Q: The target is a DUF6296 family protein from Kitasatospora, and the binder is a nanobody, each numbered straight along the chain as shown.
Target: MHAMHQTYLITFPGPVGAHAPQPQATVTATGELSPFGNPVYSDPAGTLRVEITPGGHACLLTPGPDGPLHAQPLD
Starting binder: QVQLQESGGGLVQAGGSLRLSCAASGTTLSQFMTGWYRQAPGKERELVASIFPDGSTNYADSVKGRFTISRDNAKNTVYLQMNSLKPEDTAVYYCAVRTLGYPSSFLAGIYWGQGTQVTVSS

Modelled complex:
């Protein structure tokens, strides 16, 4: 039952030493699974793709920071 | 320069247990998706189990309840505990890690170990 949601808000780490809010992006379900078995989500342009782990974290499939990102359901 | 070394395979009777190990160098496994695949003769390589940076796991239906993937971050090693083995589990088992390029100039890829043979006799 992990990753049942259609839409997630992804929060990225901010620049080191910055006080600005962390960058965020909205992704929606693509219907496909990653090679490691997680559902794949994407932004509308297809330039940000993530998989959502059973633990509720997003892991990038496209270039970006390493490690899991915070994923908050929006639906 | 990522290197994965599997060990722990062998011949075992049905109902027995084995523990596979995948020791990594050139990467930190806790930061990436790591998994075990297997390939039996004449069959496609299939995902068996995965472990993710947040510690969550996935399993193929055929192994749920019998196999357990785990990670020891201090040893940079991922394990597959295989219990209640069946002849159908006979295959070469491969450790794999999916790295993502960082900075964006690197291509994402899957690095594979050499494989370790598991043979389950009836």
């Amino acid at each position: 039952m992990h990753a049942m949601h259609q839409t997630y808000l992804i929060t990225f780490p901010g620049p080191v030493g910055a006080h600005a809010p962390q960058p965020q992006a909205t992704v929606t379900a693509t219907g496909e699974l990653s090679p490691f078995g997680n559902p794949v989500y994407s932004d509308p342009a297809g330039t940000l793709r993530v998989e959502i782990t059973p633990g509720g974290h997003a892991c990038l499939l496209t270039p970006g920071p390493d490690g899991p990102l915070h994923a908050q359901p929006l639906d | 320069q990522v290197q994965l070394q599997e060990s722990g395979g062998g011949l075992v009777q049905a109902g027995g247990s084995l523990r596979l190990s995948c020791a990594a160098s050139g990467t930190t496994l806790s930061q990436f998706m790591t998994g075990w695949y297997r390939q039996a003769p004449g069959k496609e390589r299939e995902l068996v189990a995965s472990i993710f940076p947040d510690g969550s796991t996935n399993y193929a239906d055929s192994v749920k309840g019998r196999f357990t993937i785990s990670r020891d971050n201090a040893k940079n090693t991922v394990y597959l505990q295989m219990n209640s083995l069946k002849p159908e589990d006979t295959a070469v088992y491969y450790c794999a890690v999916r790295t993502l390029g960082y900075p964006s100039s690197f291509l994402a890829g899957i690095y594979w170990g050499q494989g370790t043979q598991v043979t389950v006799s009836s």
Nothing here is measured: the structures are modelled, and whether an edit helps, harms or leaves binding alone is likewise a computed judgement. Take glutamine 31 to aspartate, in the binder's first CDR loop. The template, for now the starting binder, has no reliably modelled pose, so no contact can be assigned to Gln31. How would this edit change the binder's engagement with the target?

A: It is predicted to weaken engagement. The variant has no dependable pose either, so contacts cannot explain the result. The edit does add a negative charge, but whether that is the cause remains open. The template stays as it was.

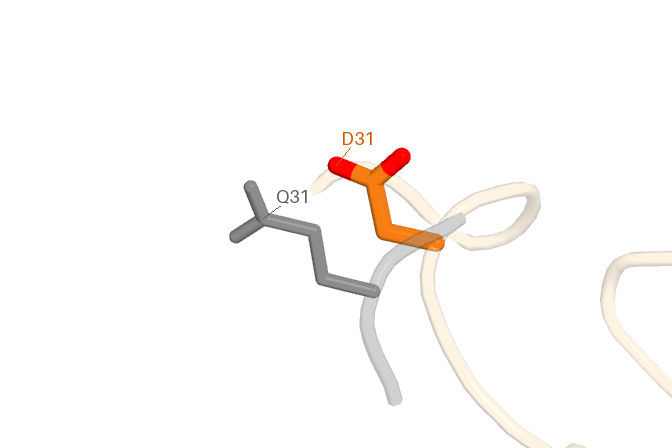
Close-up of glutamine 31 to aspartate, with the old side chain in gray and the new one in orange; no target residue is close enough to be drawn. In every panel, a dashed line is a polar contact in that particular model; the text counts only contacts that most of the models share.

Q: Next is aspartate 54 to arginine, in the second CDR loop. Asp54's partners are also unknown in this template. Is binding to the target preserved in the variant?

A: No, it is predicted to be reduced. Again neither model places the binder reliably. The edit swaps a negative side chain for a longer, positive one, so charge or size could matter, but no contact shows which. The template is kept.

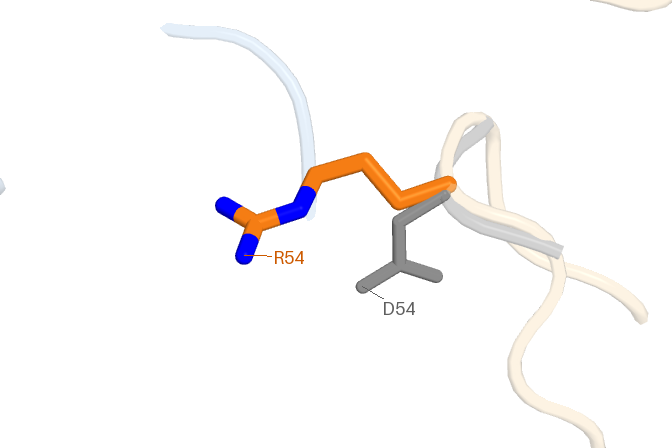
Close-up of aspartate 54 to arginine; no target residue is close enough to be drawn.

Q: Now two edits together: phenylalanine 32 to serine in the first CDR loop, and leucine 100 to phenylalanine in the third. The old residues' contacts are unknown. Does the pair improve complementarity at the interface with the target?

A: Yes, binding is predicted to improve, and this variant becomes the template. In its model, Phe100 lies against the target's Cys59, Gly67 and Pro68, while Ser32 has no lasting contact with the target. The new aromatic contact may help, but the edits came together, so neither can be given the credit.

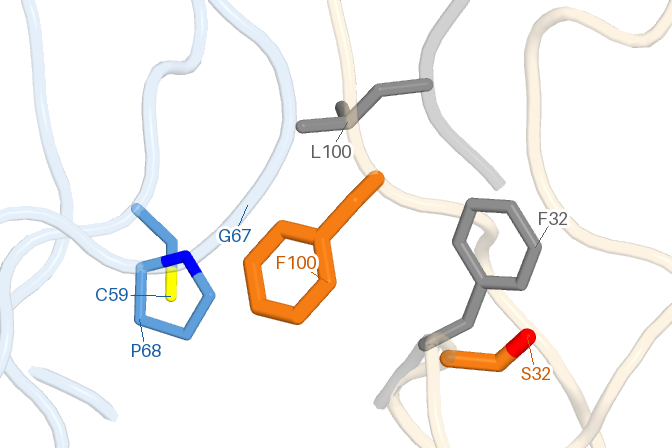
Close-up of phenylalanine 32 to serine and leucine 100 to phenylalanine, with target residues Cys59, Gly67 and Pro68.

Q: With a modelled interface to read, return to position 54 and change aspartate 54 to serine. In the template, Asp54 hydrogen-bonds to the target's Thr53 and His57 and packs against both. Where does the variant land relative to the running best?

A: Far below it, by prediction. The model no longer finds a trustworthy pose, so no contacts can be listed for Ser54. Serine is shorter and uncharged, and probably cannot replace what aspartate offers Thr53 and His57. The template stands.

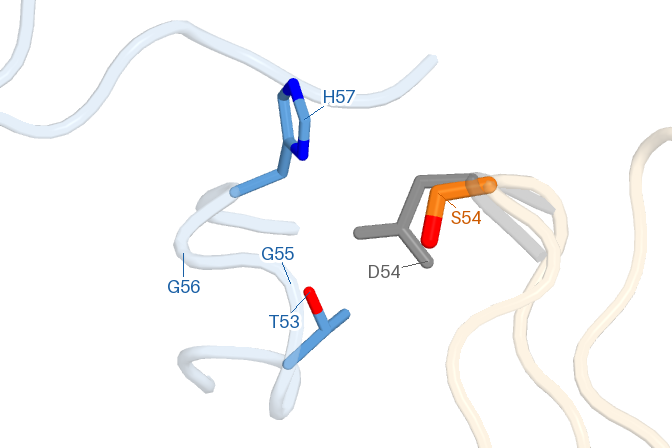
Close-up of aspartate 54 to serine, with target residues Thr53, Gly55, Gly56 and His57.

Q: Another pair: glycine 35 to arginine, at the end of the first CDR loop, and alanine 96 to asparagine, in the third. Both old residues meet the target's Phe36, Gly35 only lightly and Ala96 by packing on it. Is this variant an improvement over the running best for binding the target?

A: No, it is predicted to be a large step backward, and the template is unchanged. The binder's placement is lost from the model. Both edits put larger, polar side chains beside an aromatic residue, which may crowd it. Which of the two does the harm cannot be told from this variant.

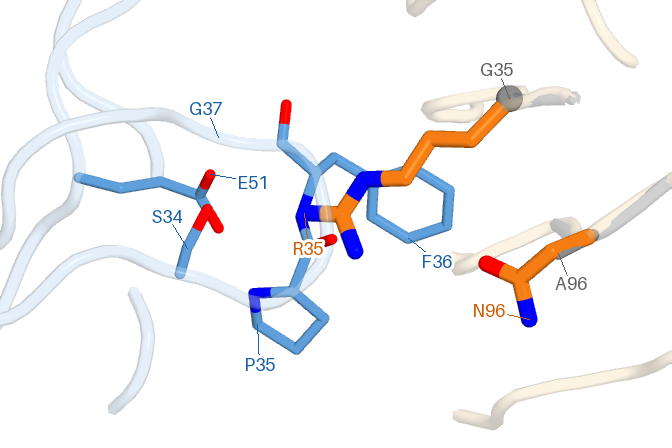
Close-up of glycine 35 to arginine and alanine 96 to asparagine, with target residues Ser34, Pro35, Phe36, Gly37 and Glu51.

Q: Consider tyrosine 102 to phenylalanine, in the third CDR loop. Tyr102 makes only slight contact with the target's Gly64 and Asp66. How would losing its hydroxyl change the binder's engagement with the target?

A: It is predicted to leave engagement about unchanged. Phe102 still brushes Asp66, though not Gly64. The hydroxyl is the only thing removed, so it probably contributes little here. With no gain, the template keeps Tyr102.

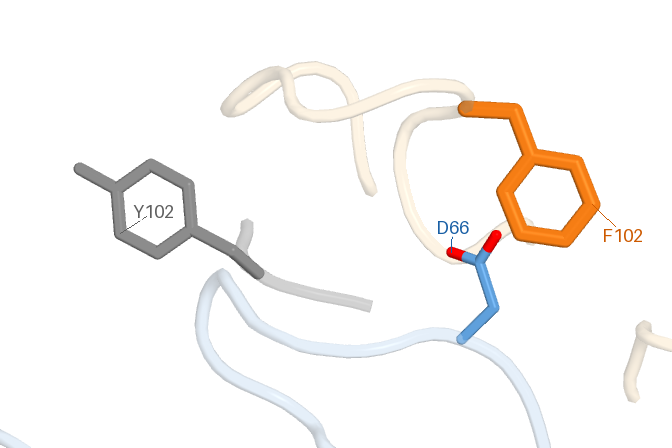
Close-up of tyrosine 102 to phenylalanine, with target residue Asp66.

Q: What about methionine 33 to glutamine, in the first CDR loop? Met33 packs against the target's Phe36, Glu51 and Cys59. Is binding to the target preserved in the variant?

A: No, the prediction is that it is greatly reduced, and the template keeps Met33. No credible pose remains to show where Gln33 would go. Glutamine is about as long as methionine but polar. Whether polarity, or polarity at that length, is the trouble cannot be read from this variant.

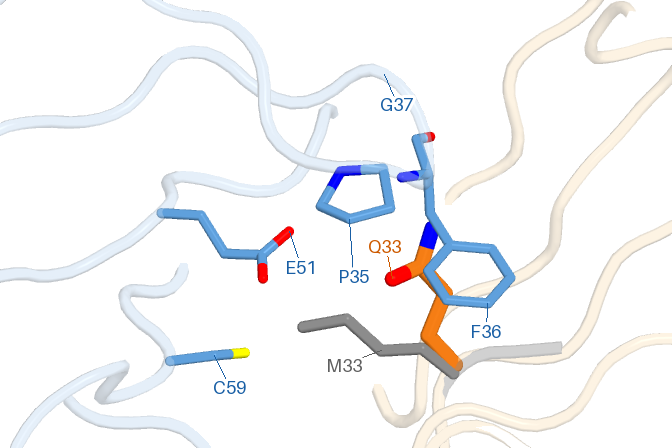
Close-up of methionine 33 to glutamine, with target residues Pro35, Phe36, Gly37, Glu51 and Cys59.

Q: Back at position 54, try aspartate 54 to tyrosine. The template's Asp54 still bonds to and packs on Thr53 and His57 of the target. Does a large aromatic side chain improve complementarity at the interface?

A: No, binding is predicted to worsen greatly. The variant has no well-supported pose. Tyrosine can hydrogen-bond, but it is much bulkier than aspartate and lacks its negative charge; either difference could be to blame. The template is retained.

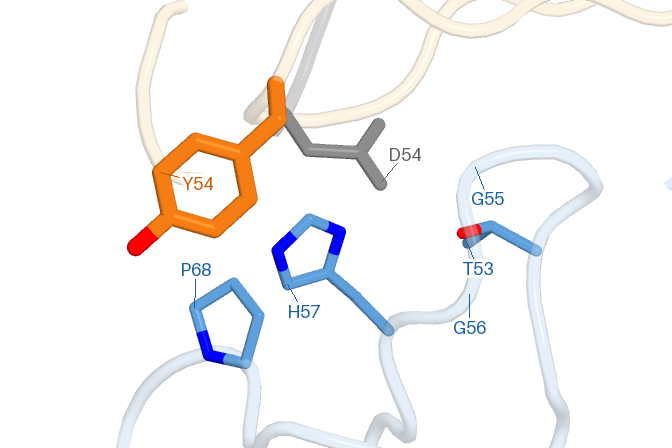
Close-up of aspartate 54 to tyrosine, with target residues Thr53, Gly55, Gly56, His57 and Pro68.

Q: Two residues along the second CDR loop, change serine 56 to alanine. Ser56 packs on the target's Pro54, and its side chain hydrogen-bonds to the backbone of Gly55. Where does the variant land relative to the running best?

A: Far below it, as predicted, so Ser56 stays in the template. The modelled pose falls apart. Alanine is nearly the same size but has no hydroxyl, so the lost hydrogen bond to Gly55 is the likely reason.

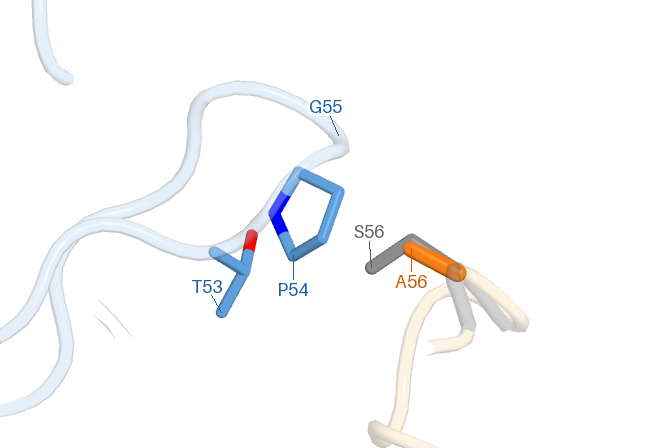
Close-up of serine 56 to alanine, with target residues Thr53, Pro54 and Gly55.

Q: Then serine 56 to valine, replacing the same contacts with Pro54 and the Gly55 backbone by a branched, greasy side chain. Is this variant an improvement over the running best for binding the target?

A: No, it is predicted to be a large step backward. Once more the model gives no pose to rely on. Valine offers more nonpolar surface to Pro54 but cannot hydrogen-bond through its side chain, and that lack is again a likely cause. The template does not change.

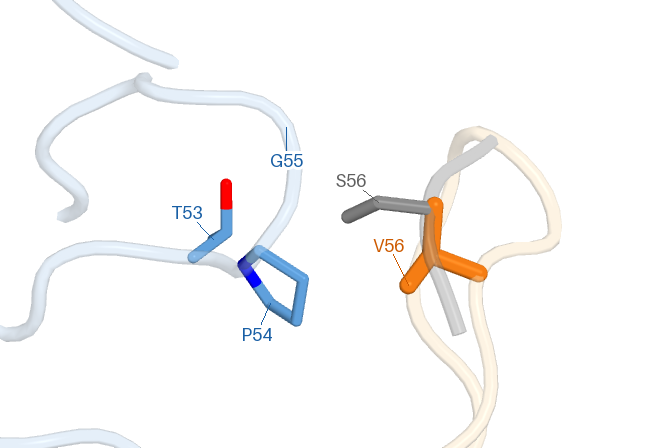
Close-up of serine 56 to valine, with target residues Thr53, Pro54 and Gly55.

Q: Aspartate 54 to asparagine is a finer test of the residue that bonds to and packs on the target's Thr53 and His57. The size hardly changes, but the negative charge goes. How would this edit change the binder's engagement with the target?

A: It is predicted to weaken engagement greatly, and the template keeps Asp54. Asn54 has no reliable modelled contacts. Since asparagine nearly matches aspartate in size and can still hydrogen-bond, the negative charge itself seems to matter, perhaps because histidine can carry a positive one.

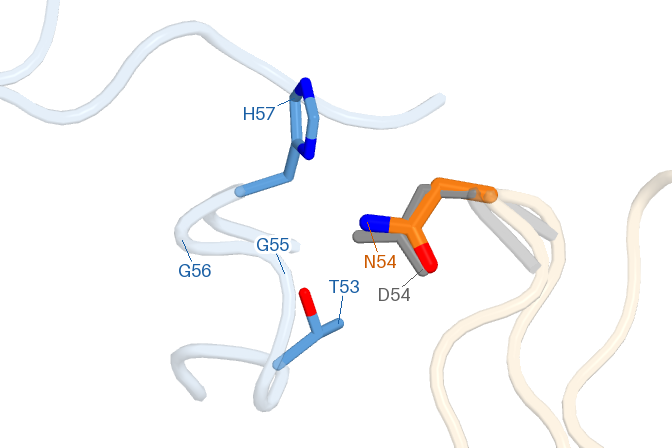
Close-up of aspartate 54 to asparagine, with target residues Thr53, Gly55, Gly56 and His57.

Q: Now glycine 35 to valine, on its own. Gly35 only grazes the target's Phe36. Is binding to the target preserved in the variant?

A: No, it is predicted to be greatly reduced. The binder can no longer be placed with confidence. Valine is nonpolar, so polarity is not the problem; more likely there is no room for a side chain here. The template keeps glycine.

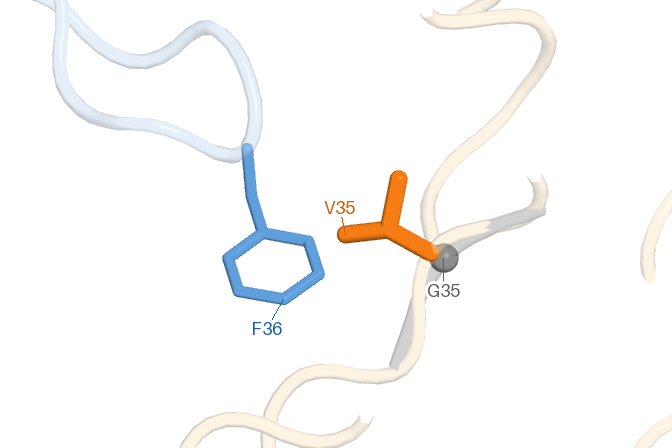
Close-up of glycine 35 to valine, with target residue Phe36.

Q: Position 56 again, with serine 56 to leucine. The old side chain packs on the target's Pro54 and hydrogen-bonds to the Gly55 backbone. Does leucine improve complementarity at the interface with the target?

A: No, binding is predicted to worsen by a wide margin, and the template holds. No convincing pose comes out of the model. Like alanine and valine, leucine has no hydroxyl, which remains the simplest shared explanation.

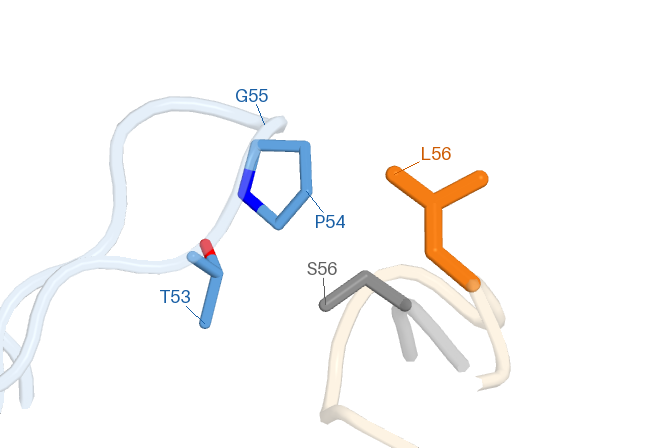
Close-up of serine 56 to leucine, with target residues Thr53, Pro54 and Gly55.

Q: In the third CDR loop, change phenylalanine 100 to alanine. This gives up a large aromatic side chain that packs on the target's Cys59, Gly67 and Pro68. Where does the variant land relative to the running best?

A: Above it, by prediction, and it becomes the new template. Ala100 packs on the target's Asp66 instead. The listed contacts do not show a clear gain, but a smaller side chain may simply suit this spot better.

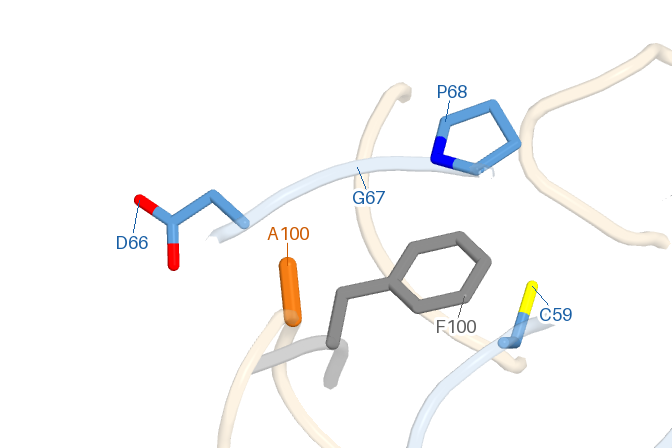
Close-up of phenylalanine 100 to alanine, with target residues Cys59, Asp66, Gly67 and Pro68.

Q: Take threonine 34 to valine, in the first CDR loop. Thr34 touches the target's Phe36 only lightly. Is this variant an improvement over the running best for binding the target?

A: No, it is predicted to be about on par, so the template keeps threonine. Val34 makes the same light contact with Phe36. The two side chains are close in size, and the hydroxyl appears to add little.

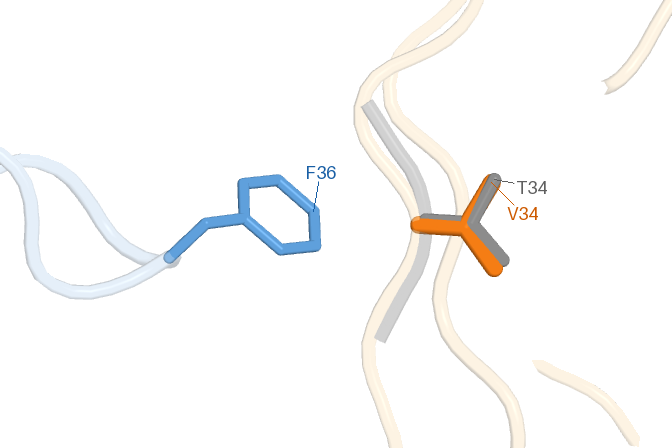
Close-up of threonine 34 to valine, with target residue Phe36.

Q: Position 33 returns with methionine 33 to asparagine. Met33 packs on the target's Phe36, Glu51 and Cys59. How would a shorter, polar side chain change the binder's engagement with the target?

A: It is predicted to strengthen engagement, and the variant becomes the template. Asn33 still packs on Phe36 and Cys59 and now hydrogen-bonds to Glu51. Elsewhere, the binder's Gln31 and Pro53 gain contacts with Gly67, while Arg98 loses its salt bridge to Glu51 and a hydrogen bond to the Leu60 backbone. The new bond to Glu51 is a plausible reason for the gain. Polarity alone therefore does not explain glutamine's poor result here; its extra length may.

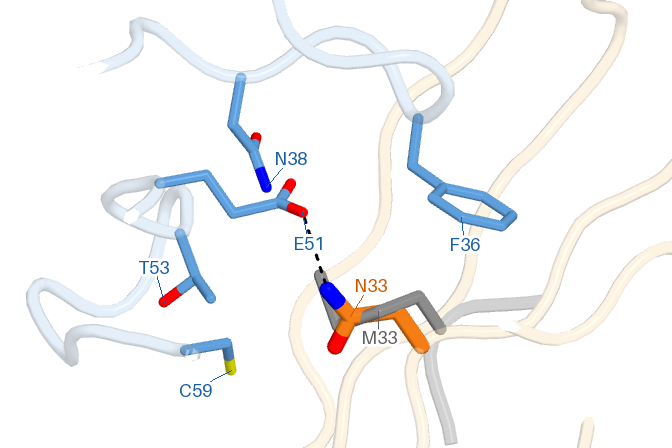
Close-up of methionine 33 to asparagine, with target residues Phe36, Asn38, Glu51, Thr53 and Cys59.

Q: Two edits again: serine 56 to arginine in the second CDR loop, and threonine 99 to asparagine in the third. Ser56 packs on the target's Pro54 and bonds to the Gly55 backbone; Thr99 hydrogen-bonds to the target's Asp66. Is binding to the target preserved in the variant?

A: No, it is predicted to be greatly reduced, leaving the template in place. The modelled pose is not dependable. The result fits the other failures at position 56, since arginine is far larger and has no hydroxyl, but the share owed to asparagine 99 is unknown.

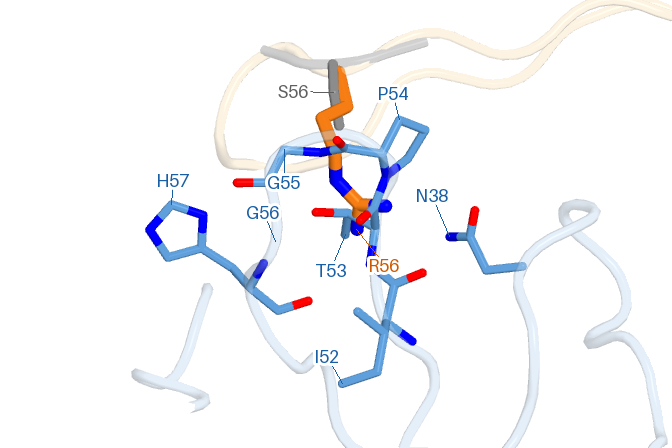
Close-up of serine 56 to arginine, from the variant that also carries threonine 99 to asparagine, with target residues Asn38, Ile52, Thr53, Pro54, Gly55, Gly56 and His57.

Q: Last, threonine 99 to proline with serine 105 to aspartate, both in the third CDR loop. Thr99 hydrogen-bonds to the target's Asp66, and Ser105 has no lasting contact. Does the pair improve complementarity at the interface with the target?

A: No, binding is predicted to be about unchanged, so the pair is not carried forward. Pro99 loses the bond to Asp66, and Asp105 only skims Pro63. Tyr102 gains a backbone hydrogen bond to Asp66 and Ile110 packs on Phe36, while the contacts of Gln31 and Pro53 with Gly67 disappear. These gains and losses may offset each other.

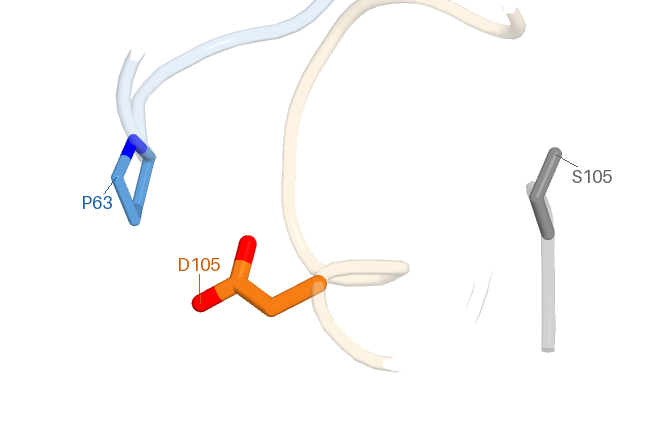
Close-up of serine 105 to aspartate, from the variant that also carries threonine 99 to proline, with target residue Pro63.

Q: Which design is the overall best, then?

A: The variant with asparagine 33, which also carries serine 32 and alanine 100. It is predicted to be far better than the starting binder, with moderate confidence in its interface.
Best binder: QVQLQESGGGLVQAGGSLRLSCAASGTTLSQSNTGWYRQAPGKERELVASIFPDGSTNYADSVKGRFTISRDNAKNTVYLQMNSLKPEDTAVYYCAVRTAGYPSSFLAGIYWGQGTQVTVSS

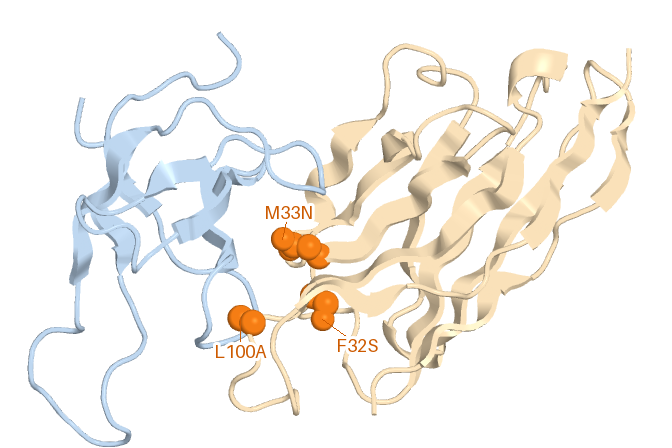
The whole complex, target in pale blue and binder in pale orange, with the side chains that differ from the start as orange spheres.

Q: What does this target want from a binder?

A: The predictions favor a close fit around the target's Phe36, where the binder's Asn33, Leu47, Ser50, Phe52, Ala96 and Arg98 all pack. Position 35 needs glycine: even valine alone is predicted to be very harmful. Alanine 96 also sits against Phe36, but its replacement was tried only alongside arginine 35, so its own need is unproven.

Position 54 needs a small, negatively charged side chain for Thr53 and His57; serine, asparagine, tyrosine and arginine are all predicted to be worse. Position 56 needs serine's small side chain and hydroxyl, for Pro54 and the Gly55 backbone. Avoid alanine, valine and leucine there; arginine also looks poor, though it was tried only with a second edit.

At position 33, a short amide that reaches Glu51 is favored over methionine, while the longer glutamine is best avoided. At position 100, alanine is favored over phenylalanine, and in the best design it packs on Leu60 and Gly64 while its backbone bonds to Gly64 and Asp66. Positions 34 and 102 tolerate the loss of a hydroxyl. Thr99's bond to Asp66 may be dispensable, though proline was tested there only with aspartate 105. Aspartate at position 31 is not favored, for reasons the models leave open.